The target is an SCP2 domain-containing protein from Thermoanaerobaculum, and the sequence here may be just one domain of it. The site is a largely helical, mostly nonpolar patch, and the binder is an 80-residue minibinder.

Target sequence: MELAKLFSQEGGEALRAAINAQERWQKEAAGWTAALGLVVEQSAGSQALLVKLENGTCQEVRPVAEAELEHADFVLRGSESLWRGILSGQVDPVGAVFMGKLKVARGNVMALSARTGAARLLLETAKGVLEGLA

Starting binder: SEEERRAAAKELKAAIAEFKRMLAEQKEPELIAGLRLIIEFNEKNQGGPIEALIGVKNFREKYREGEEEVAARKARRAAQ

The predicted pose of the binder on its target:
């Protein structure tokens, strides 16, 4: 599994299009306006993906430098091995947050908990996109 | 130790019972969502009680932060 394929312009656009096509997304993300950051920790720096939501619509998904997430509403940070586990379906992201393995580096965990359905769907969709980018 | 595991199991059971009582009384949607998640996570029983208490401790810290954010939000709304 090559996470770099998801954390790319192509992967980001594929995720944006795929999530907006999901009927469940309309219900789960209804009314949600937020900027989300997904950060993969690496031995020499990090890879990051910015996900911009406006009133339930995913407006943009693109790779960014981690510094660009300074004003994001939520940032989820984890090791590369953790993200591989999440995006393969082997690791439950909610459990990873509770165990402190997936850090909510920015944003309030309880506020994010209210959007757990949307967050899980986003990660499930990202798994599908990554598998499709072979 | 075995004694530590037994104590952790007792503490875990008490914590989950407390979270269920809190859930029954809570009105704020994000705090309700958080309580449901920690209860569900522990009911799946994916690990031992010592590890589960790590999650409970982390959750208590994040829940307190959530309470503070809700209070701050209400204060801002009342000032408008």
């Amino acid at each position: 599994m090559e996470l770099a394929k998801l954390f790319s312009q192509e992967g980001g656009e594929a995720l944006r299009a795929a999530i907006n096509a999901q009927e469940r997304w309309q219900k789960e993300a209804a009314g949600w306006t937020a900027a989300l950051g997904l950060v993969v920790e690496q031995s020499a720096g990090s890879q990051a993906l910015l996900v911009k939501l406006e009133n339930g619509t995913c407006q943009e998904v693109r790779p960014v430098a981690e510094a660009e997430l300074e004003h994001a509403d939520f940032v989820l940070r984890g090791s590369e091995s953790l993200w591989r586990g999440i995006l393969s379906g082997q690791v439950d992201p909610v459990g990873a947050v509770f165990m402190g393995k997936l850090k909510v580096a920015r944003g309030n965990v309880m506020a994010l908990s209210a959007r757990t359905g949307a967050a899980r769907l986003l990660l499930e969709t990202a798994k599908g996109v990554l598998e499709g980018l072979a | 130790s075995e004694e530590e595991r037994r104590a952790a199991a007792k503490e875990l059971k008490a914590a989950i019972a407390e979270f269920k009582r809190m859930l029954a009384e809570q009105k704020e949607p994000e705090l309700i969502a958080g309580l449901r998640l920690i209860i569900e996570f522990n009911e799946k029983n994916q690990g031992g009680p010592i590890e589960a208490l790590i999650g409970v401790k982390n959750f208590r810290e994040k829940y307190r932060e959530g309470e503070e954010e809700v209070a701050a939000r209400k204060a801002r709304r009342a000032a408008q």

On the target, the site takes in V94, G95, V97, F98, M99, V109, M110, A111, S113, A114 and T116 in helices, plus G100 and N108 in loops. The binder faces it with helices 2 and 3. Any residue numbered above 80 belongs to the target, and every mutation is in the binder.

All structures and outcomes here reflect how a prediction model sees the interface, and none comes from a lab measurement. Each variant is built on the running best, initially the starting binder, and compared with it.

## Variant 1: A33N

A33N, in helix 2, is predicted to diminish binding. The alanine rests against target S113 and A114, while asparagine keeps only S113. The backbone of binder E30 gains a hydrogen bond to S113, but that does not make up the difference. A small, helix-friendly side chain probably suits this spot better than a larger polar one.

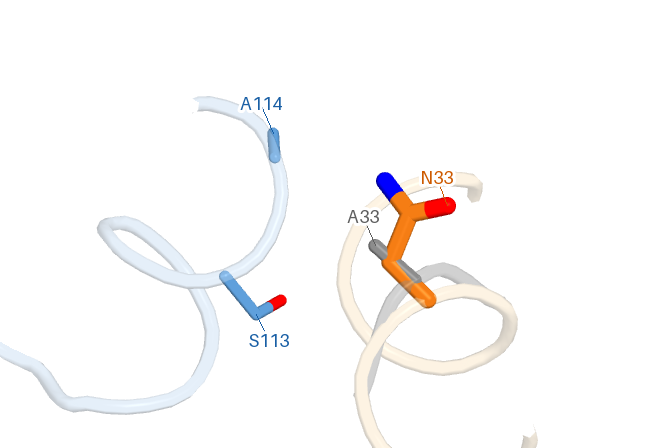
A33N beside target S113 and A114, with the old side chain in gray, the new one in orange and target residues in blue. Only one of the repeated predictions is pictured each time, with dashes for its possible hydrogen bonds; the description keeps to bonds found in a majority of the models.

## Variant 2: E51Q+F59L

Predicted affinity decreases sharply with E51Q+F59L, both in helix 3. Glutamine at 51 touches target M99 just as glutamate does. F59 spans target F98 and M110, but the smaller leucine reaches only F98. In helix 2, A33 also loses S113 and I38 loses F98. Removing the bridging ring is a plausible cause, though neither mutation is tested alone.

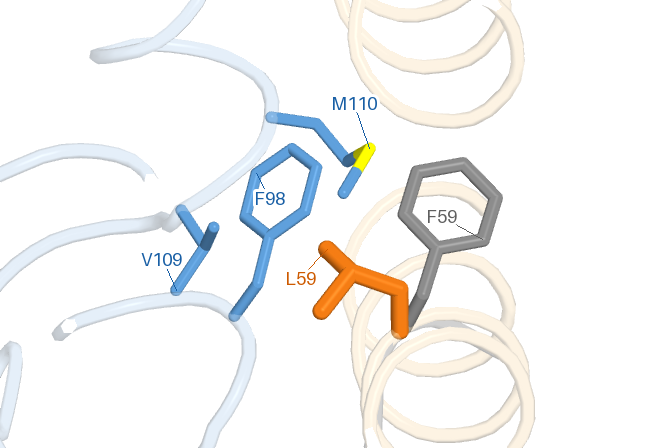
F59L with target F98, V109 and M110.

## Variant 3: E65Y

E65Y leaves predicted affinity essentially unchanged. This helix 3 glutamate only grazes target N108, and tyrosine settles against it. Extra contact with a polar loop residue seems to be worth little, so E65 stays.

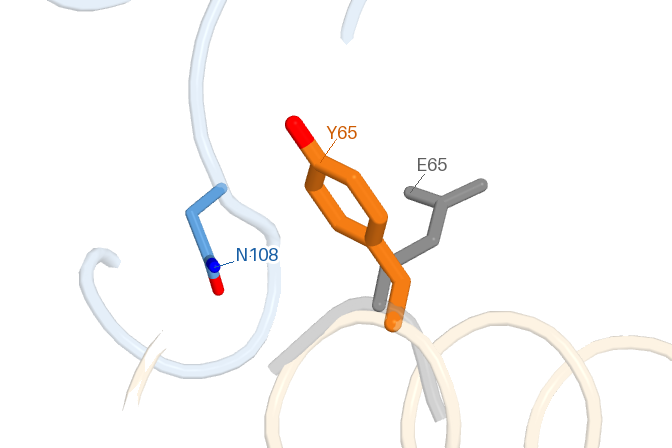
E65Y next to target N108.

## Variant 4: A33P+I38M

The helix 2 pair A33P+I38M is predicted to diminish binding. Proline still meets target S113 and A114, and methionine still meets F98. Binder N58 gains a hydrogen bond to the V97 backbone, while binder E30 and Y63 both lose M110. Proline lacks the backbone NH that a helix uses for hydrogen bonding, so it may disturb helix 2, but I38M could contribute too.

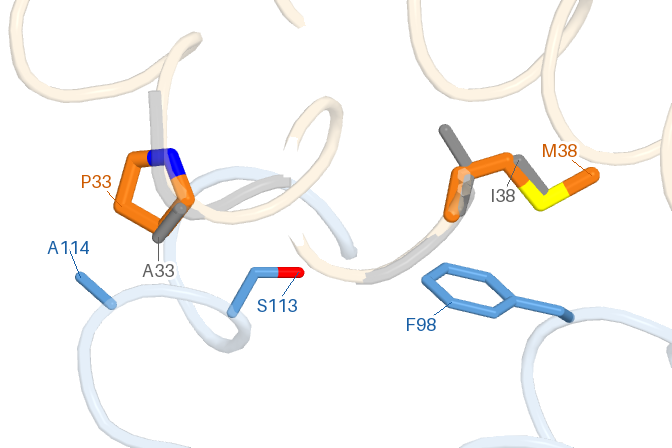
A33P and I38M with target F98, S113 and A114.

## Variant 5: E30M

With E30M, predicted binding holds about steady. Methionine lies against target M110 and A111, as this helix 2 glutamate does. The carbon portion of glutamate may already supply the useful contact, leaving little to gain from a nonpolar replacement. E30 is retained.

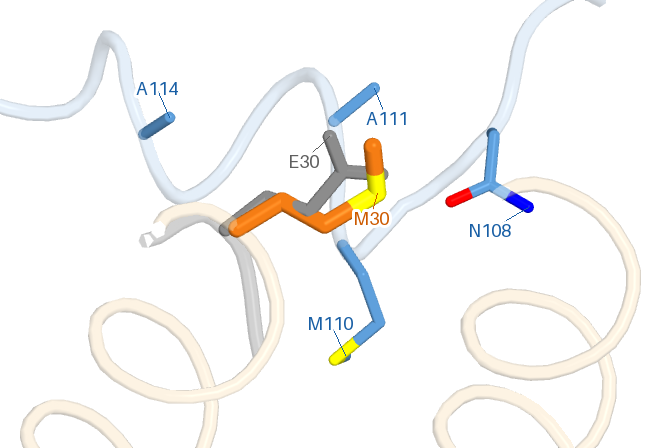
E30M with target N108, M110, A111 and A114.

## Variant 6: G66Q

G66Q is predicted to diminish binding greatly. The helix 3 glycine makes only glancing contact with target N108 and M110, whereas glutamine presses against both. Meanwhile, binder E30 loses M110 and binder F59 loses F98. The likely reading is that glycine leaves clearance for the target, and filling that space with a long side chain unsettles more valuable packing.

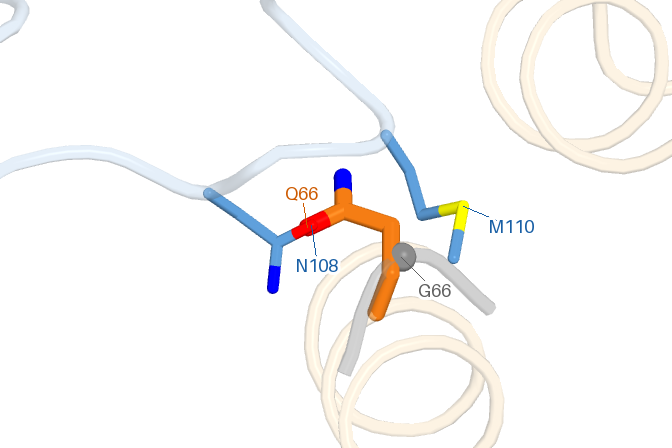
G66Q facing target N108 and M110.

## Variant 7: E30Y

Predicted affinity decreases steeply for E30Y. Tyrosine keeps glutamate's contacts with target M110 and A111 and adds A114, so the contacts alone do not explain the drop. A rigid ring may fit less comfortably here than flexible glutamate or methionine.

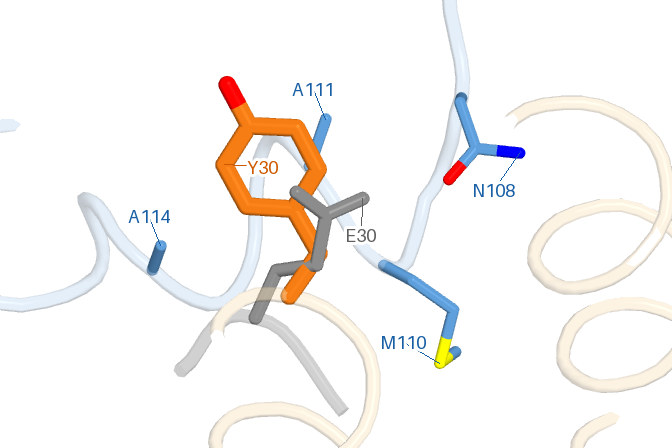
E30Y with target N108, M110, A111 and A114.

## Variant 8: A33F+E65S

Together, A33F+E65S are predicted to diminish binding by a large margin. Phenylalanine touches target S113 and A114 as alanine does, and serine, like glutamate, only skims N108. The hydrogen bond from the binder's E30 backbone to S113 appears again. Crowding at 33 would fit the other replacements tried there, though the effect of E65S cannot be separated out.

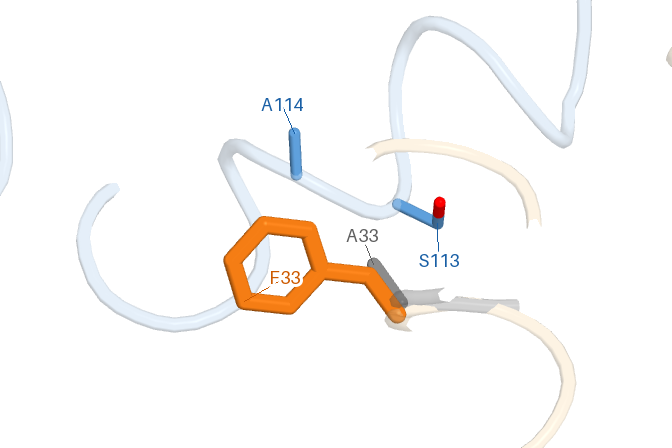
A33F against target S113 and A114.

## Variant 9: L37Y+K62Q

L37Y+K62Q brings a large decrease in predicted affinity. L37, in helix 2, nestles among target V94, F98, S113 and T116. Tyrosine keeps V94 and F98 but leaves S113 and T116, instead touching G95 and hydrogen bonding to D92 and the G95 backbone. In helix 3, glutamine keeps lysine's contact with V109 and adds a hydrogen bond to the V97 backbone.

Elsewhere, the binder's E30 backbone bonds to S113 and its N58 bonds to the M99 backbone, but I38 and F41 lose F98, and I54 loses M99. The new hydrogen bonds apparently cannot repay the lost nonpolar packing, whichever mutation is responsible.

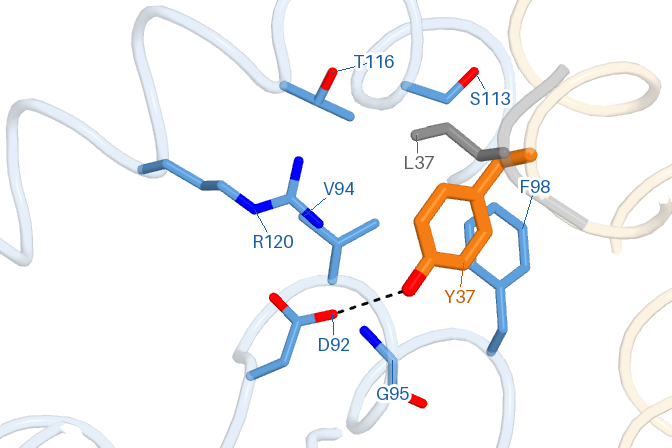
L37Y among target D92, V94, G95, F98, S113, T116 and R120.

## Variant 10: L37K

L37K is predicted to diminish binding. Lysine retains target F98 and T116 and forms a hydrogen bond to T116, but gives up V94 and S113. As with tyrosine, polar bonding comes with a loss of leucine's original fit. This partly greasy pocket seems to prefer a branched hydrocarbon, and burying a charge in it may carry a further cost.

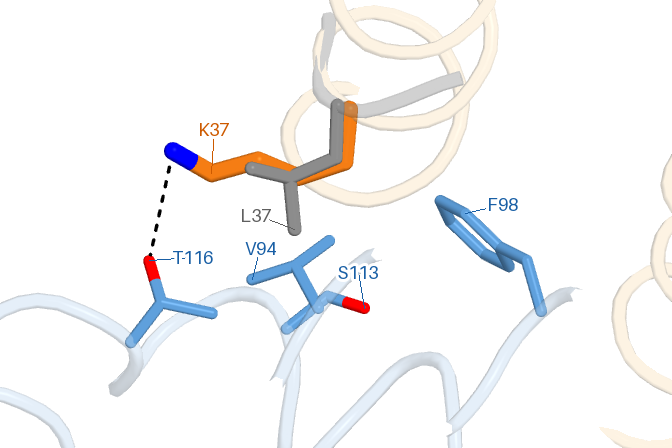
L37K with target V94, F98, S113 and T116.

## Variant 11: E30N

Predicted affinity hardly moves with E30N. The shorter, neutral asparagine still touches target M110 and A111. Taken with E30M, this suggests that the negative charge at 30 matters little. The running best keeps its glutamate.

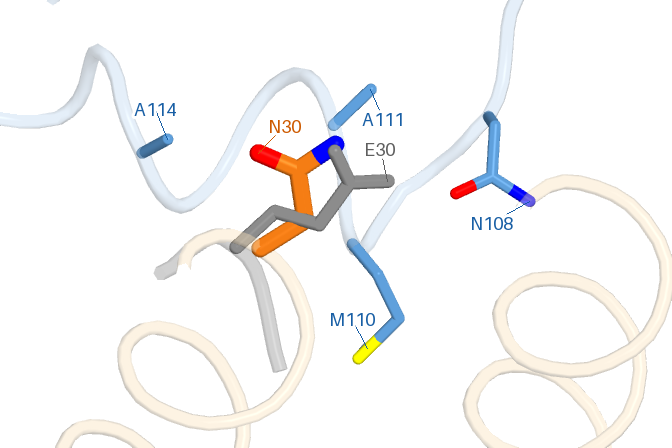
E30N with target N108, M110, A111 and A114.

## Variant 12: E51I+K62P

For E51I+K62P, predicted affinity decreases drastically. In the running best, E51 touches target M99 and K62 touches V109. The variant cannot be placed on the target with confidence, so its contacts are unknown. A proline within helix 3 could distort a main binding element, but that is an inference, and E51I is not tested separately.

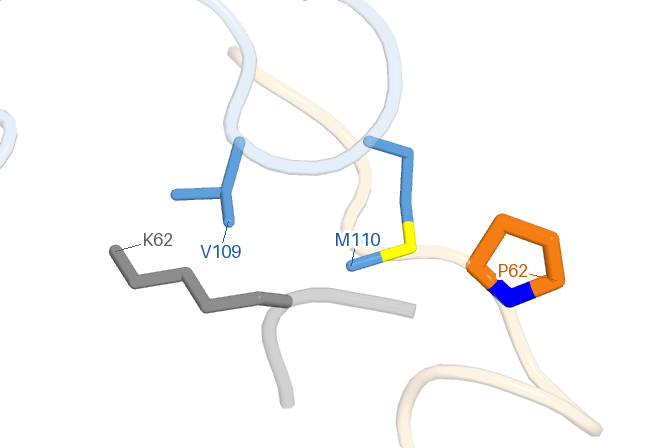
K62P near target V109 and M110, with the variant overlaid on the earlier design's pose.

## Variant 13: E30W

E30W is predicted to diminish binding. Tryptophan keeps target M110 and A111 and extends to N108. Both aromatics tried at 30 thus touch more of the target yet fare worse, while methionine and asparagine are tolerated. Ring shape may be the problem, since size alone would not explain why the smaller tyrosine costs more.

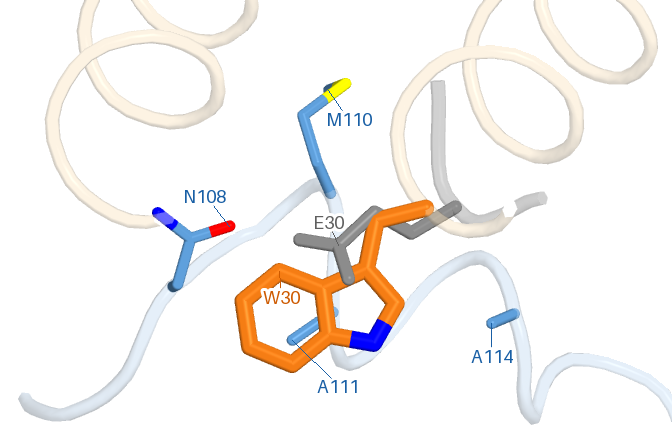
E30W with target N108, M110, A111 and A114.

## Variant 14: E69D

E69D makes no appreciable difference to predicted binding. Glutamate at this helix 3 position just brushes target N108, and aspartate makes firmer contact with the same charge. As with E65Y, closer contact with N108 brings no evident benefit, and the mutation is not kept.

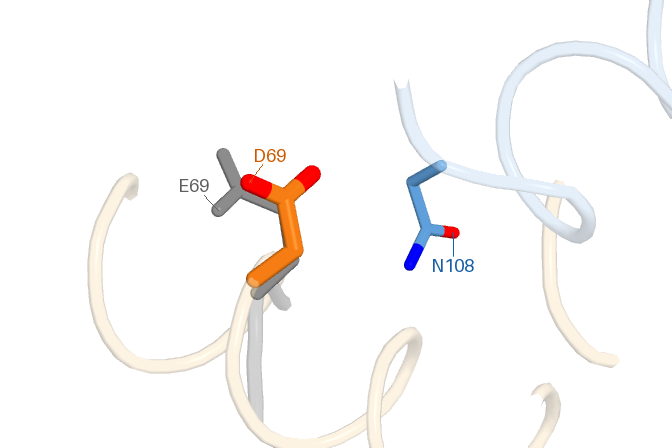
E69D next to target N108.

## Variant 15: G55A+E68A

G55A+E68A, both in helix 3, is predicted to boost binding. G55 is only loosely in touch with target F98 and M99, and alanine's methyl group now sits against F98. Position 68 has no consistent target contact before or after. Filling a small gap beside the ring could help, as could alanine's strong preference for helices at either position. The credit cannot be divided, and both mutations enter the running best.

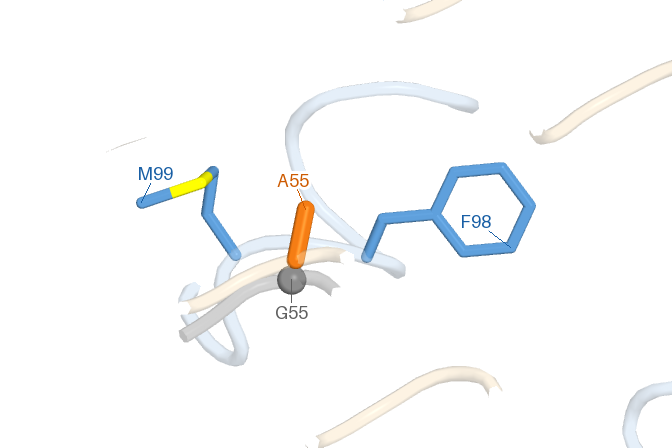
G55A beside target F98 and M99.

## Variant 16: N42L

Predicted affinity increases with N42L. Neither asparagine nor leucine at this helix 2 position makes lasting contact with the target. Binder E69 gains contact with N108, but similar contacts earlier made little difference, so the interface offers no clear explanation. Leucine may stabilize the helix or the binder's own packing, just beside F41. N42L is carried forward.

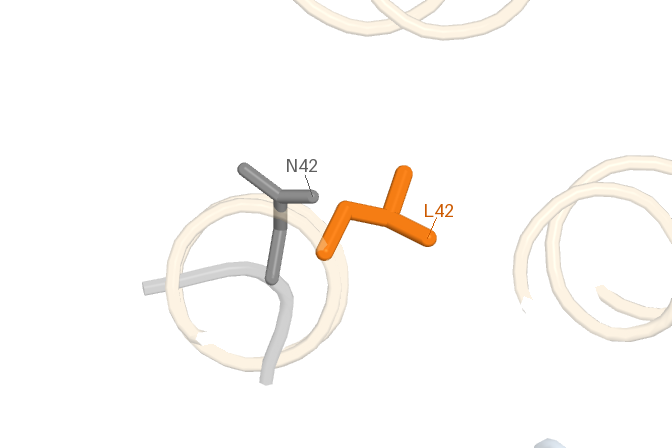
N42L, with no target residue close enough to be drawn.

## Variant 17: K62Y

K62Y is predicted to boost binding. Lysine touches only target V109, whereas tyrosine lies against V97, F98 and V109 and hydrogen bonds to the V97 backbone. Binder E69 loses its N108 contact.

Tyrosine plausibly suits this spot because it can cover nonpolar surface and satisfy a backbone polar group at once. Glutamine also bonds to V97 in variant 9 without covering F98, though L37Y clouds that comparison. K62Y joins the running best.

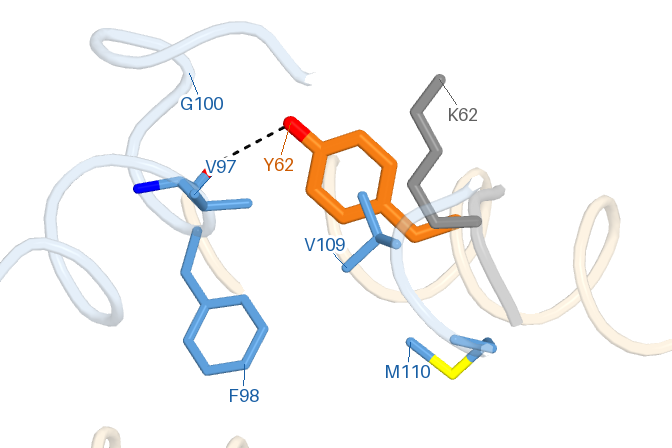
K62Y with target V97, F98, G100, V109 and M110.

## Variant 18: I54E

With I54E, predicted affinity stays about level. Glutamate touches target M99 as the helix 3 isoleucine does. The position may be exposed enough for the carbon chain to make contact while the charge stays in water. I54 remains.

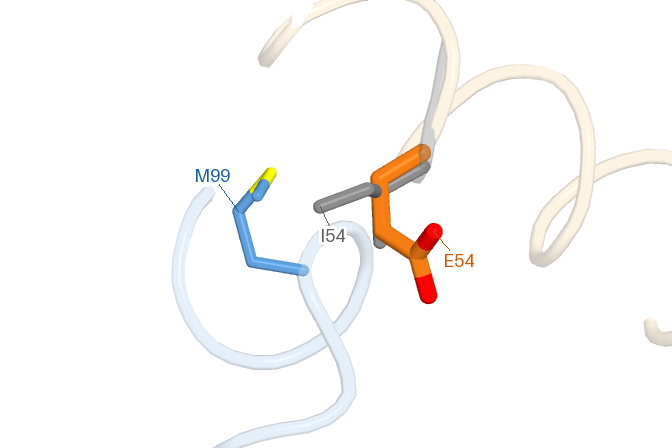
I54E next to target M99.

## Variant 19: L31Q

L31Q has little effect on predicted binding. Glutamine preserves this helix 2 leucine's contact with target M110, while binder Y63 gains contact with M110 and binder E30 loses it. The neighbors of M110 seem able to trade contacts at little cost. The mutation is not adopted.

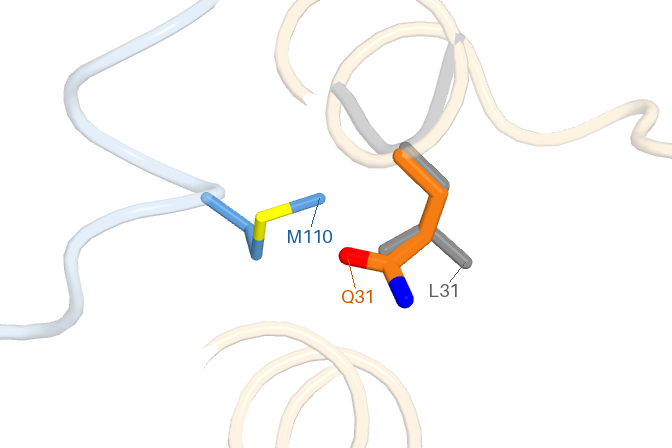
L31Q next to target M110.

## The resulting design

The overall best is variant 17, which carries N42L+G55A+K62Y+E68A. Its predicted affinity is far higher than that of the starting binder, and its interface is modelled with confidence.

Final binder: SEEERRAAAKELKAAIAEFKRMLAEQKEPELIAGLRLIIEFLEKNQGGPIEALIAVKNFREYYREGEAEVAARKARRAAQ

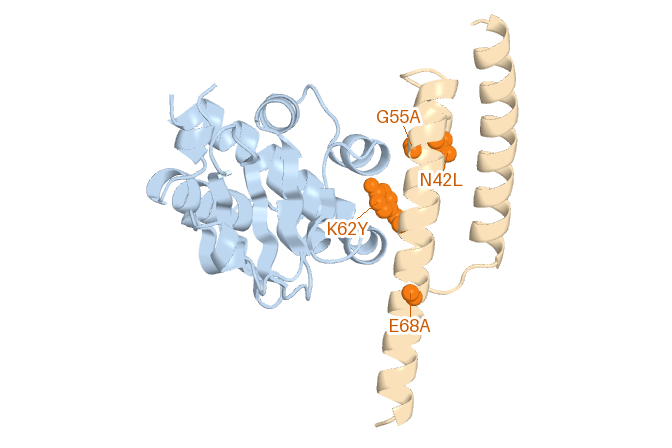
The final complex, with the target in pale blue, the binder in pale orange and the side chains that differ from the start as orange spheres.

## What this target wants

The predictions favor a close nonpolar fit around target F98. Binder L37, I38, F41, A55, F59 and Y62 all touch it, and N58 hydrogen bonds to its backbone. The best-supported choices are leucine at 37, filling the pocket by V94, S113 and T116, and tyrosine at 62, combining ring packing with a bond to the V97 backbone. Phenylalanine at 59, bridging to M110, and alanine at 55 also look favorable, though they are tested only in paired mutations. F41, which also covers G95 and M99, is never varied, nor is N58. Away from the interface, the predictions favor leucine at 42.

Binder positions 33 and 66 appear to need small residues, namely alanine and glycine. Positions 30, 31 and 54 accept both the polar and the nonpolar non-aromatic residues tried, and extra contact with target N108 from 65 or 69 earns little.

The predictions argue against aromatic rings at 30, lysine and probably tyrosine at 37, and probably proline within either binding helix. Above all, they disfavor adding a contact or hydrogen bond at the expense of the packing around target F98 and M110.